Changes to a minibinder against ribonuclease HII

The target was ribonuclease HII from Bacteroidota, possibly a single domain of it: MRSLPEGVEAGCDEAGRGCLAGPVFAAAVCLPVGFSHPLVRDSKQLSPTAREQARALIERCAIAWRVCRVDPRVIDAINILQASVLAMQMAVDGLPIRPDLVLVDGNYFRPFGGYTYRCEVKGDGRFLSVAAASILAKTHRDAFMEQLAAEYPGYGWGQNKGYPTAAHQQAIAERGVTPWHRLSFGRSGDTM

The starting design was a 63-residue minibinder: NPSDEEEERENLMIVLRSLMRPMKTAKERGDKDDFDNAFMLFKKLVKAFGVEEMMDELRAYLQ

In silico complex, binder last:
């Protein structure tokens, strides 16, 4: 579905808010009027291979897109809510064109710059632009965590992507934290 | 790890500079609430990371 019948609609979403390690990522995507593709749908319903194909398609076909990240020390300094909102603000404000409407996945947002916006709960399952943003945020973040997994083997980041799985929590207890852990999160502090 | 420190600083600079445009826009529009919110985040990060030279960069940008 598309909310604007014409004009520039941006979808916006974040990835990694609940993780013990790694940055929070956000993406903003503007799709052409009339755009439709089977791969541009709820990112949780796509296999990893399909999600990467969807990423390539979106980056090729979107009118505009932007991905931004906010790293763990910034998260620790301003908290995760502010960091997530900031990442999304940076993605929207960094678009090479100004959107007429911003659709944000979830129930909270505060843009700078006077954008017209709407928060849409489960928007990544209802709006193509939000689904596209969800795919970009997740695929870019997953790639970043795969790179970190090579630098810091032993935390399972290649699979858990920084989320608080039993394996990740056990690794923190046994090996300690890394510079990529969010030290302000209680789970990291509990085992140090 | 120097690689991690370099990436951290690069991301911090991107974040700080991304707050400057909203502040300039808010100043031009007379939107005190938007300006104060962006400025508070900027100052908080400058203090937390000890990059006080960024206050001079902001001052120059807002002129």
């Amino acid at each position: 579905m598309r909310s604007l019948p014409e004009g520039v609609e941006a979808g916006c979403d974040e990835a990694g808010r609940g993780c013990l390690a790694g940055p929070v990522f956000a993406a903003a995507v503007c799709l052409p009027v009339g755009f439709s593709h089977p791969l541009v749908r709820d990112s949780k319903q796509l296999s990893p291979t399909a999600r990467e194909q969807a990423r390539a398609l979106i980056e090729r076909c979107a009118i505009a897109w932007r991905v931004c990240r906010v790293d763990p020390r910034v998260i620790d300094a301003i908290n995760i809510l502010q960091a997530s909102v900031l990442a999304m603000q940076m993605a929207v404000d960094g678009l090479p064109i100004r959107p007429d409407l911003v659709l944000v996945d979830g129930n909270y947002f505060r843009p700078f710059g006077g954008y017209t916006y709407r928060c849409e709960v489960k928007g990544d399952g209802r709006f193509l632009s939000v689904a596209a943003a969800s795919i970009l945020a997740k695929t870019h973040r997953d790639a970043f965590m795969e790179q970190l997994a090579a630098e810091y083997p032993g935390y399972g980041w290649g699979q858990n992507k920084g989320y608080p799985t039993a394996a990740h929590q056990q690794a923190i207890a046994e090996r300690g934290v890394t510079p990529w852990h969010r030290l302000s999160f209680g789970r990291s502090g509990d085992t140090m | 790890n120097p690689s991690d420190e370099e990436e951290e600083r690069e991301n911090l600079m991107i974040v700080l500079r991304s707050l400057m445009r909203p502040m300039k826009t808010a100043k031009e529009r007379g939107d005190k609430d938007d300006f104060d919110n962006a400025f508070m985040l900027f100052k908080k990060l400058v203090k937390a990371f000890g990059v006080e030279e960024m206050m001079d960069e902001l001052r120059a940008y807002l002129q």

Every structure here was predicted, and every verdict on binding was computed from those structures rather than measured.

1. The first variant changed the binder's serine 18 to valine and leucine 41 to lysine. These had rested on the target's Met90 and Ile78, respectively. The predicted effect was strongly negative. The binder shifted, Val18 met target Gln89 and Phe112, and Lys41 found no steady partner. Putting a charge beside nonpolar Ile78 may have hurt, though neither change was tested alone.

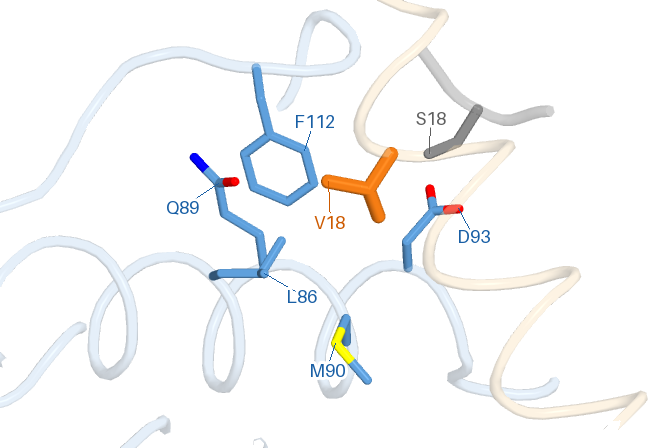
Serine 18 to valine (old side chain gray, new orange), with target residues including Gln89, Met90 and Phe112 in blue. Throughout, dashed lines are the polar contacts of just the one model drawn; the text follows the consensus of the predictions, so the two can differ.

2. Aspartate 4 to glutamate was paired with leucine 45 to phenylalanine. Asp4 had hydrogen-bonded to target Tyr152 near Glu151, while Leu45 lay against target Val74 and Ile78. The variant came out far behind in the prediction. It could not be placed reliably on the target, so crowding by the larger ring was only a guess.

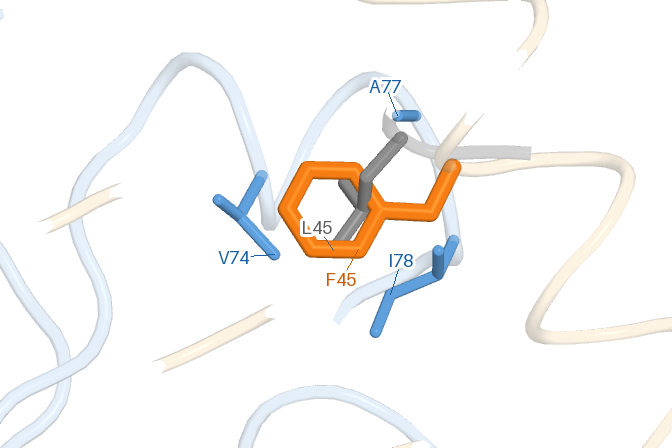
Leucine 45 to phenylalanine, with target Val74, Ala77 and Ile78.

3. Next came asparagine 1 to tyrosine and asparagine 37 to arginine. Asn1 had no steady contact, and Asn37 leaned on target Arg110. The prediction hardly moved. Tyr1 stayed free, while Arg37 reached target Phe112 and hydrogen-bonded to the Arg110 backbone. Repulsion between the arginines, and a lost salt bridge from binder Arg21 to target Asp93, may have offset those gains.

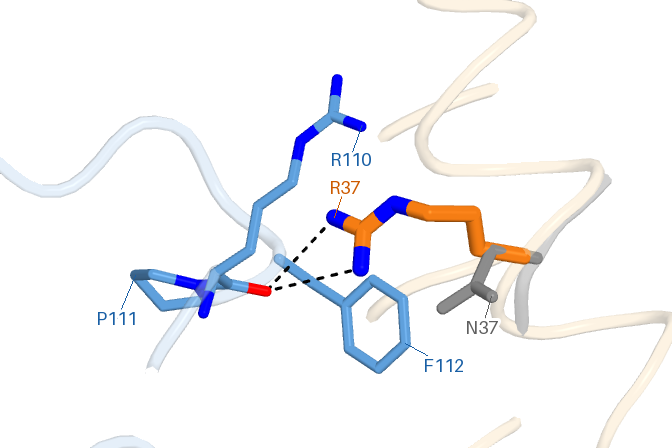
Asparagine 37 to arginine, with target Arg110, Pro111 and Phe112.

4. This variant combined arginine 29 to lysine with phenylalanine 49 to isoleucine. Arg29 had hydrogen-bonded to the target's Gly113 backbone near Arg98, and Phe49 had covered target Arg73 and Val74. By the model, it was less likely to bind. Both new side chains only grazed the target, so either loss could have been responsible.

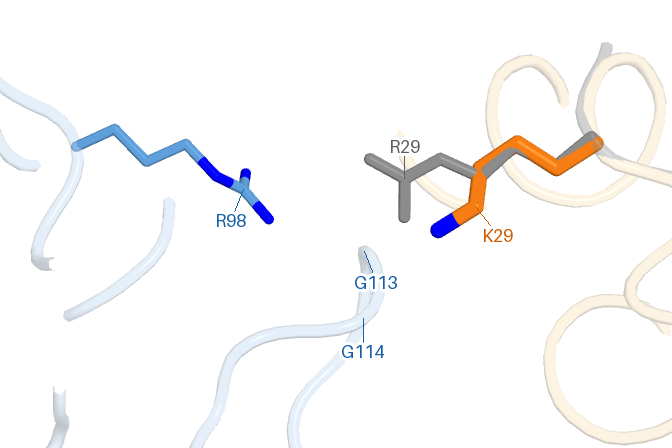
Arginine 29 to lysine, with target Arg98, Gly113 and Gly114.

5. Phenylalanine 49 to isoleucine returned alongside leucine 19 to valine. Leu19 had touched target Leu86 and Phe112. The predicted effect was negative. Val19 kept only Leu86, and Ile49 made a backbone hydrogen bond to target Arg73 in place of the ring's packing. New contacts elsewhere apparently did not compensate for the smaller side chains.

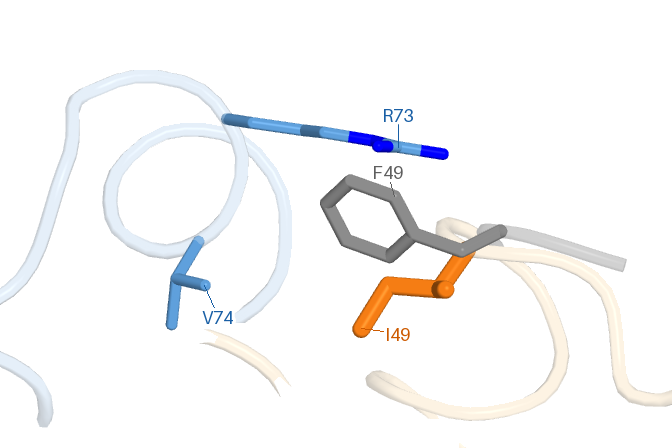
Phenylalanine 49 to isoleucine, with target Arg73 and Val74.

6. Leucine 19 to tyrosine was tried alone, at the same site against target Leu86 and Phe112. It came out behind in the prediction. Tyr19 touched both residues too, so the contacts did not explain the result. Perhaps a bulky ring with a hydroxyl suited this greasy patch less well.

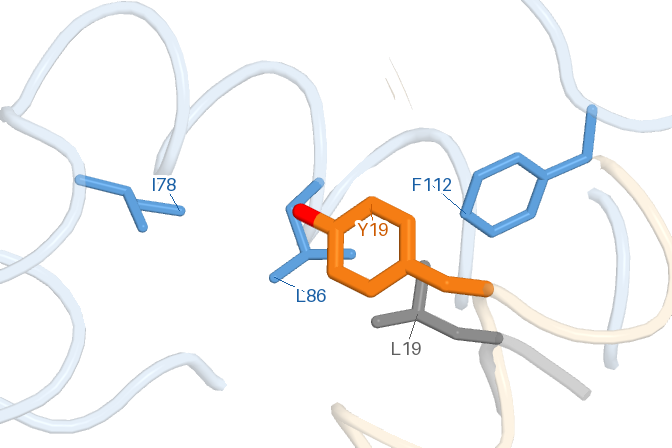
Leucine 19 to tyrosine, with target Ile78, Leu86 and Phe112.

7. Asparagine 1 to lysine came with isoleucine 14 to valine. Asn1 had been free, and Ile14 only brushed target Met90. The predicted effect was neutral. Lys1 formed a salt bridge with target Glu151, and Val14 still brushed Met90. A charge pair at a chain end may have been too mobile to matter.

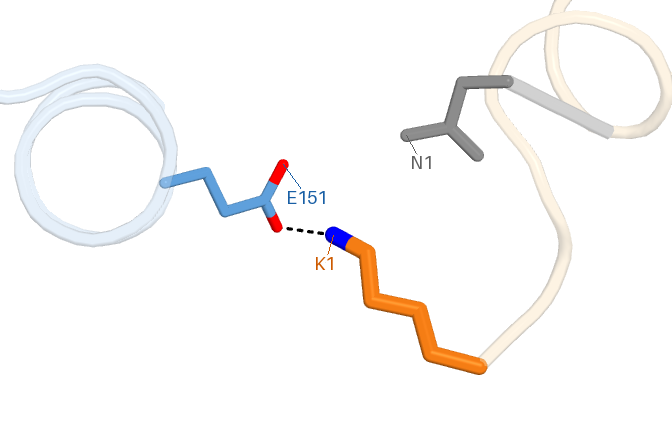
Asparagine 1 to lysine, with target Glu151.

8. Arginine 29 to lysine was then tested alone, at the contact with the target's Gly113 backbone. The variant came out level in the prediction. Lys29 held no steady contact, so that hydrogen bond looked dispensable. This pointed to the loss of binder Phe49 as the likelier problem in variant 4.

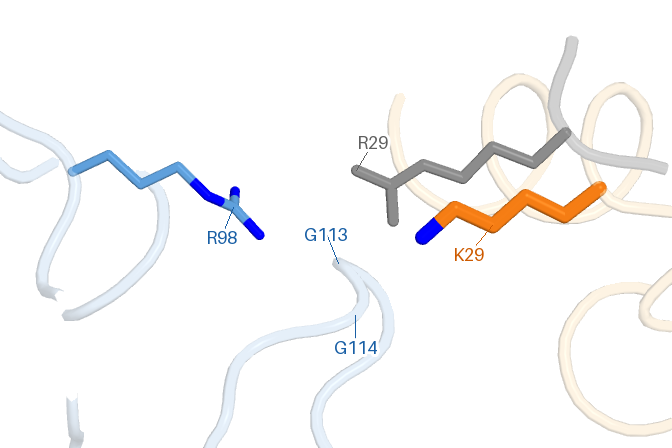
Arginine 29 to lysine, with target Arg98, Gly113 and Gly114.

9. The next changes were aspartate 4 to arginine and arginine 21 to alanine. Asp4 had bonded to target Tyr152 beside the like-charged Glu151, and Arg21 had paired with target Asp93. Binding was about as likely as before, by the model. Arg4 made a salt bridge with Glu151, while Ala21 scarcely reached Asp93. The gain and loss may have cancelled, or both were minor.

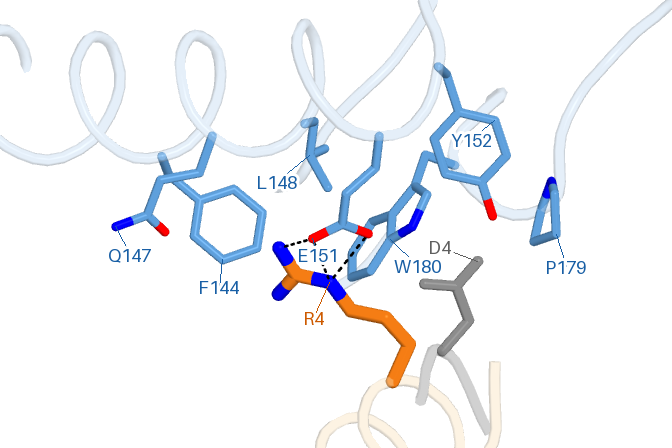
Aspartate 4 to arginine, with target residues including Glu151, Tyr152 and Trp180.

10. Alanine 38 to leucine was combined with lysine 44 to phenylalanine. Ala38 had sat against target Phe112, and Lys44 had skimmed target Ala77 and Ile78. This variant was far less likely to bind, by the model. No dependable binding arrangement emerged, leaving no contacts to interpret. Added bulk at either position may have obstructed the fit.

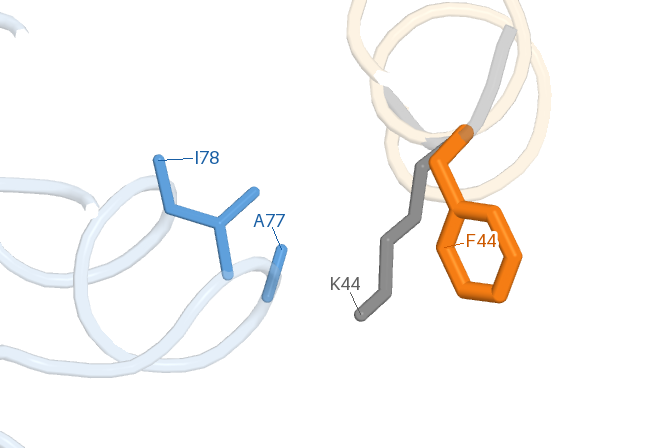
Lysine 44 to phenylalanine, with target Ala77 and Ile78.

11. Isoleucine 14 to methionine altered a residue that just reached target Met90. The prediction was essentially unchanged. Met14 settled more fully against Met90, which suggested that extra nonpolar contact here counted for little. The starting sequence remained the best design so far.

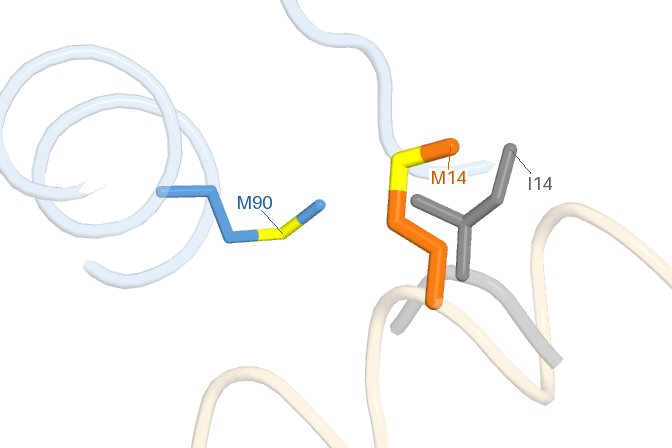
Isoleucine 14 to methionine, with target Met90.

12. Glutamate 8 to alanine was paired with asparagine 37 to histidine. Glu8 had formed a salt bridge with target Arg73, and Asn37 had leaned on target Arg110. The variant came out ahead in the prediction, and both changes were carried forward. Ala8 only grazed target Asp71, while His37 kept the packing and hydrogen-bonded to target Gln82 and Arg110. Histidine's ability to donate and accept hydrogen bonds offered a plausible reason, but neither change was isolated.

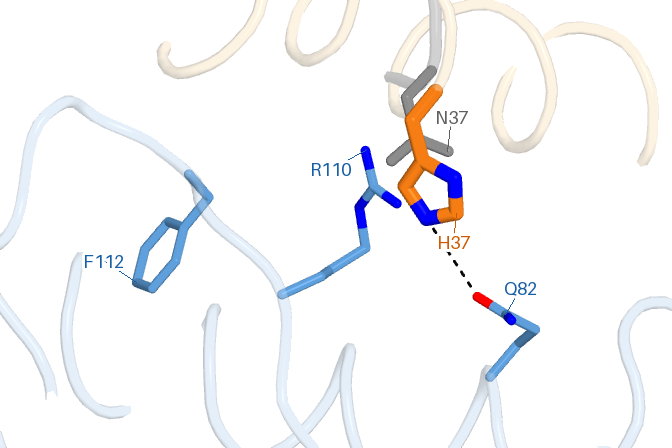
Asparagine 37 to histidine, with target Gln82, Arg110 and Phe112.

13. On that new background came histidine 37 to tryptophan and phenylalanine 49 to aspartate. His37 had linked target Gln82 and Arg110, and Phe49 had covered target Arg73 and Val74. The predicted effect was negative. Trp37 spread over more of the target and bonded to Gln82 but no longer to Arg110, while Asp49 formed a salt bridge with Arg73. These gains seemingly could not replace the lost packing or hydrogen bond.

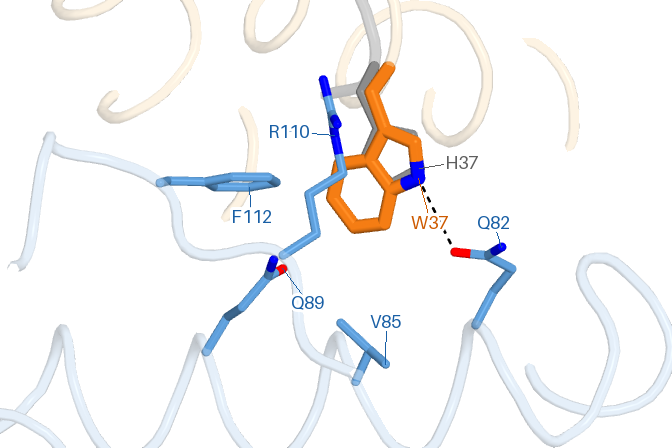
Histidine 37 to tryptophan, with target residues including Gln82, Arg110 and Phe112.

14. Alanine 8 to tyrosine came with valine 15 to tryptophan. Ala8 had grazed target Asp71, and Val15 had rested on target Met90. In the prediction, this fell far behind the best design so far. Tyr8 lay against Asp71, and Trp15 touched target Val70, Val74, Leu86 and Met90. However, binder Asp4 lost its hydrogen bonds to target Tyr152 and Trp180, as did binder Asn11 to the target's Arg69 backbone. The added bulk may have displaced that end of the helix.

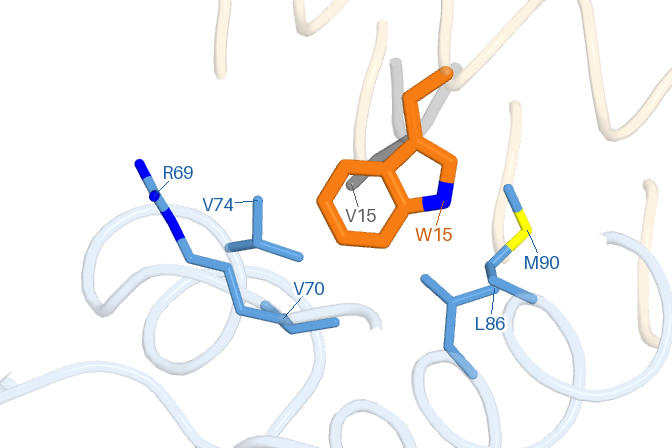
Valine 15 to tryptophan, with target residues including Val70, Val74, Leu86 and Met90.

15. Serine 18 to phenylalanine replaced a small residue lying against target Met90. The predicted effect was neutral. Phe18 contacted target Leu86, Gln89, Met90, Asp93 and Phe112, so there appeared to be room for a ring. The contacts did not explain why it brought no benefit.

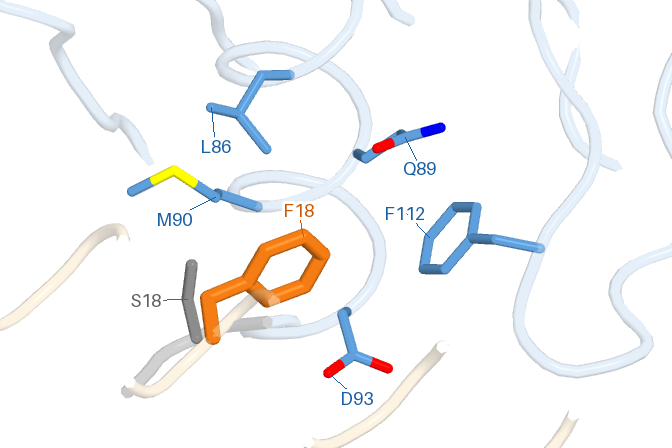
Serine 18 to phenylalanine, with target residues including Leu86, Met90 and Phe112.

16. Histidine 37 to aspartate was combined with phenylalanine 49 to tyrosine. The histidine had bonded to target Gln82 and Arg110, and the phenylalanine had lain on target Arg73 and Val74. By the model, binding became less likely. Asp37 formed a salt bridge with Arg110 but lost Gln82. Tyr49 stayed on Arg73 and bonded to its backbone but left Val74. Either lost contact could have outweighed the new polar ones.

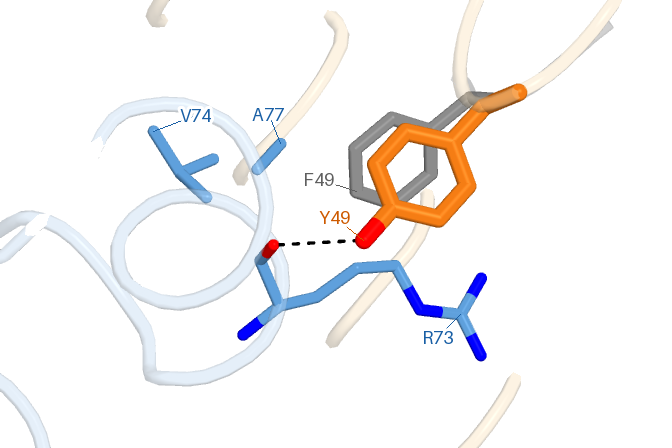
Phenylalanine 49 to tyrosine, with target Arg73, Val74 and Ala77.

17. Proline 22 to glutamine changed a residue in the binder's first helix that, in the best design so far, only brushed target Asp93. The predicted effect was positive, and the change was kept. Gln22 hydrogen-bonded to target Gln89 and rested against Phe112, while binder Asp4 gained packing with target Tyr152. Glutamine's long arm and amide tip probably suited this mixed surface, and removing proline may also have steadied the helix.

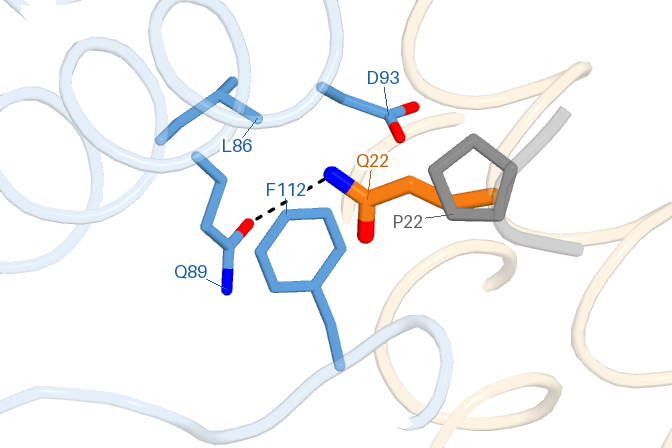
Proline 22 to glutamine, with target Leu86, Gln89, Asp93 and Phe112.

The best design overall carried glutamate 8 to alanine, proline 22 to glutamine and asparagine 37 to histidine. It came out far ahead of the start in the prediction, with a confidently modelled interface.

Its sequence was: NPSDEEEARENLMIVLRSLMRQMKTAKERGDKDDFDHAFMLFKKLVKAFGVEEMMDELRAYLQ

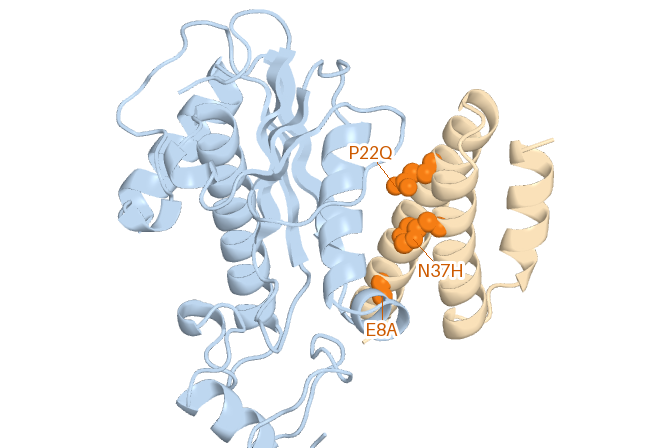
The final complex, with the target pale blue, the binder pale orange and the changed side chains as orange spheres.

For this target, the predictions favored a closely fitted nonpolar core. Binder Val15 and Leu19 met target Met90 and Leu86, while binder Leu41, Leu45 and Phe49 covered the patch formed by target Arg73, Val74 and Ile78. Leucine fared better than tyrosine at position 19, and every variant that replaced Phe49 fell behind, although each carried a second change.

Around that core, the predictions favored hydrogen-bonding side chains: glutamine at 22 for target Gln89 and, less certainly, histidine at 37 for target Gln82 and Arg110. The best design also kept binder Asp4 bonded to target Tyr152 and Trp180, and binder Asn11 bonded to the target backbone at Arg69 and Asp71.

The predictions argued against a charge at binder positions 41 or 49 and against extra bulk at 8, 15, 38, 44 or 45, though all of that evidence came from paired changes. No variant whose new side chain formed a salt bridge came out ahead, and broader packing at 14 or 18 brought no predicted gain.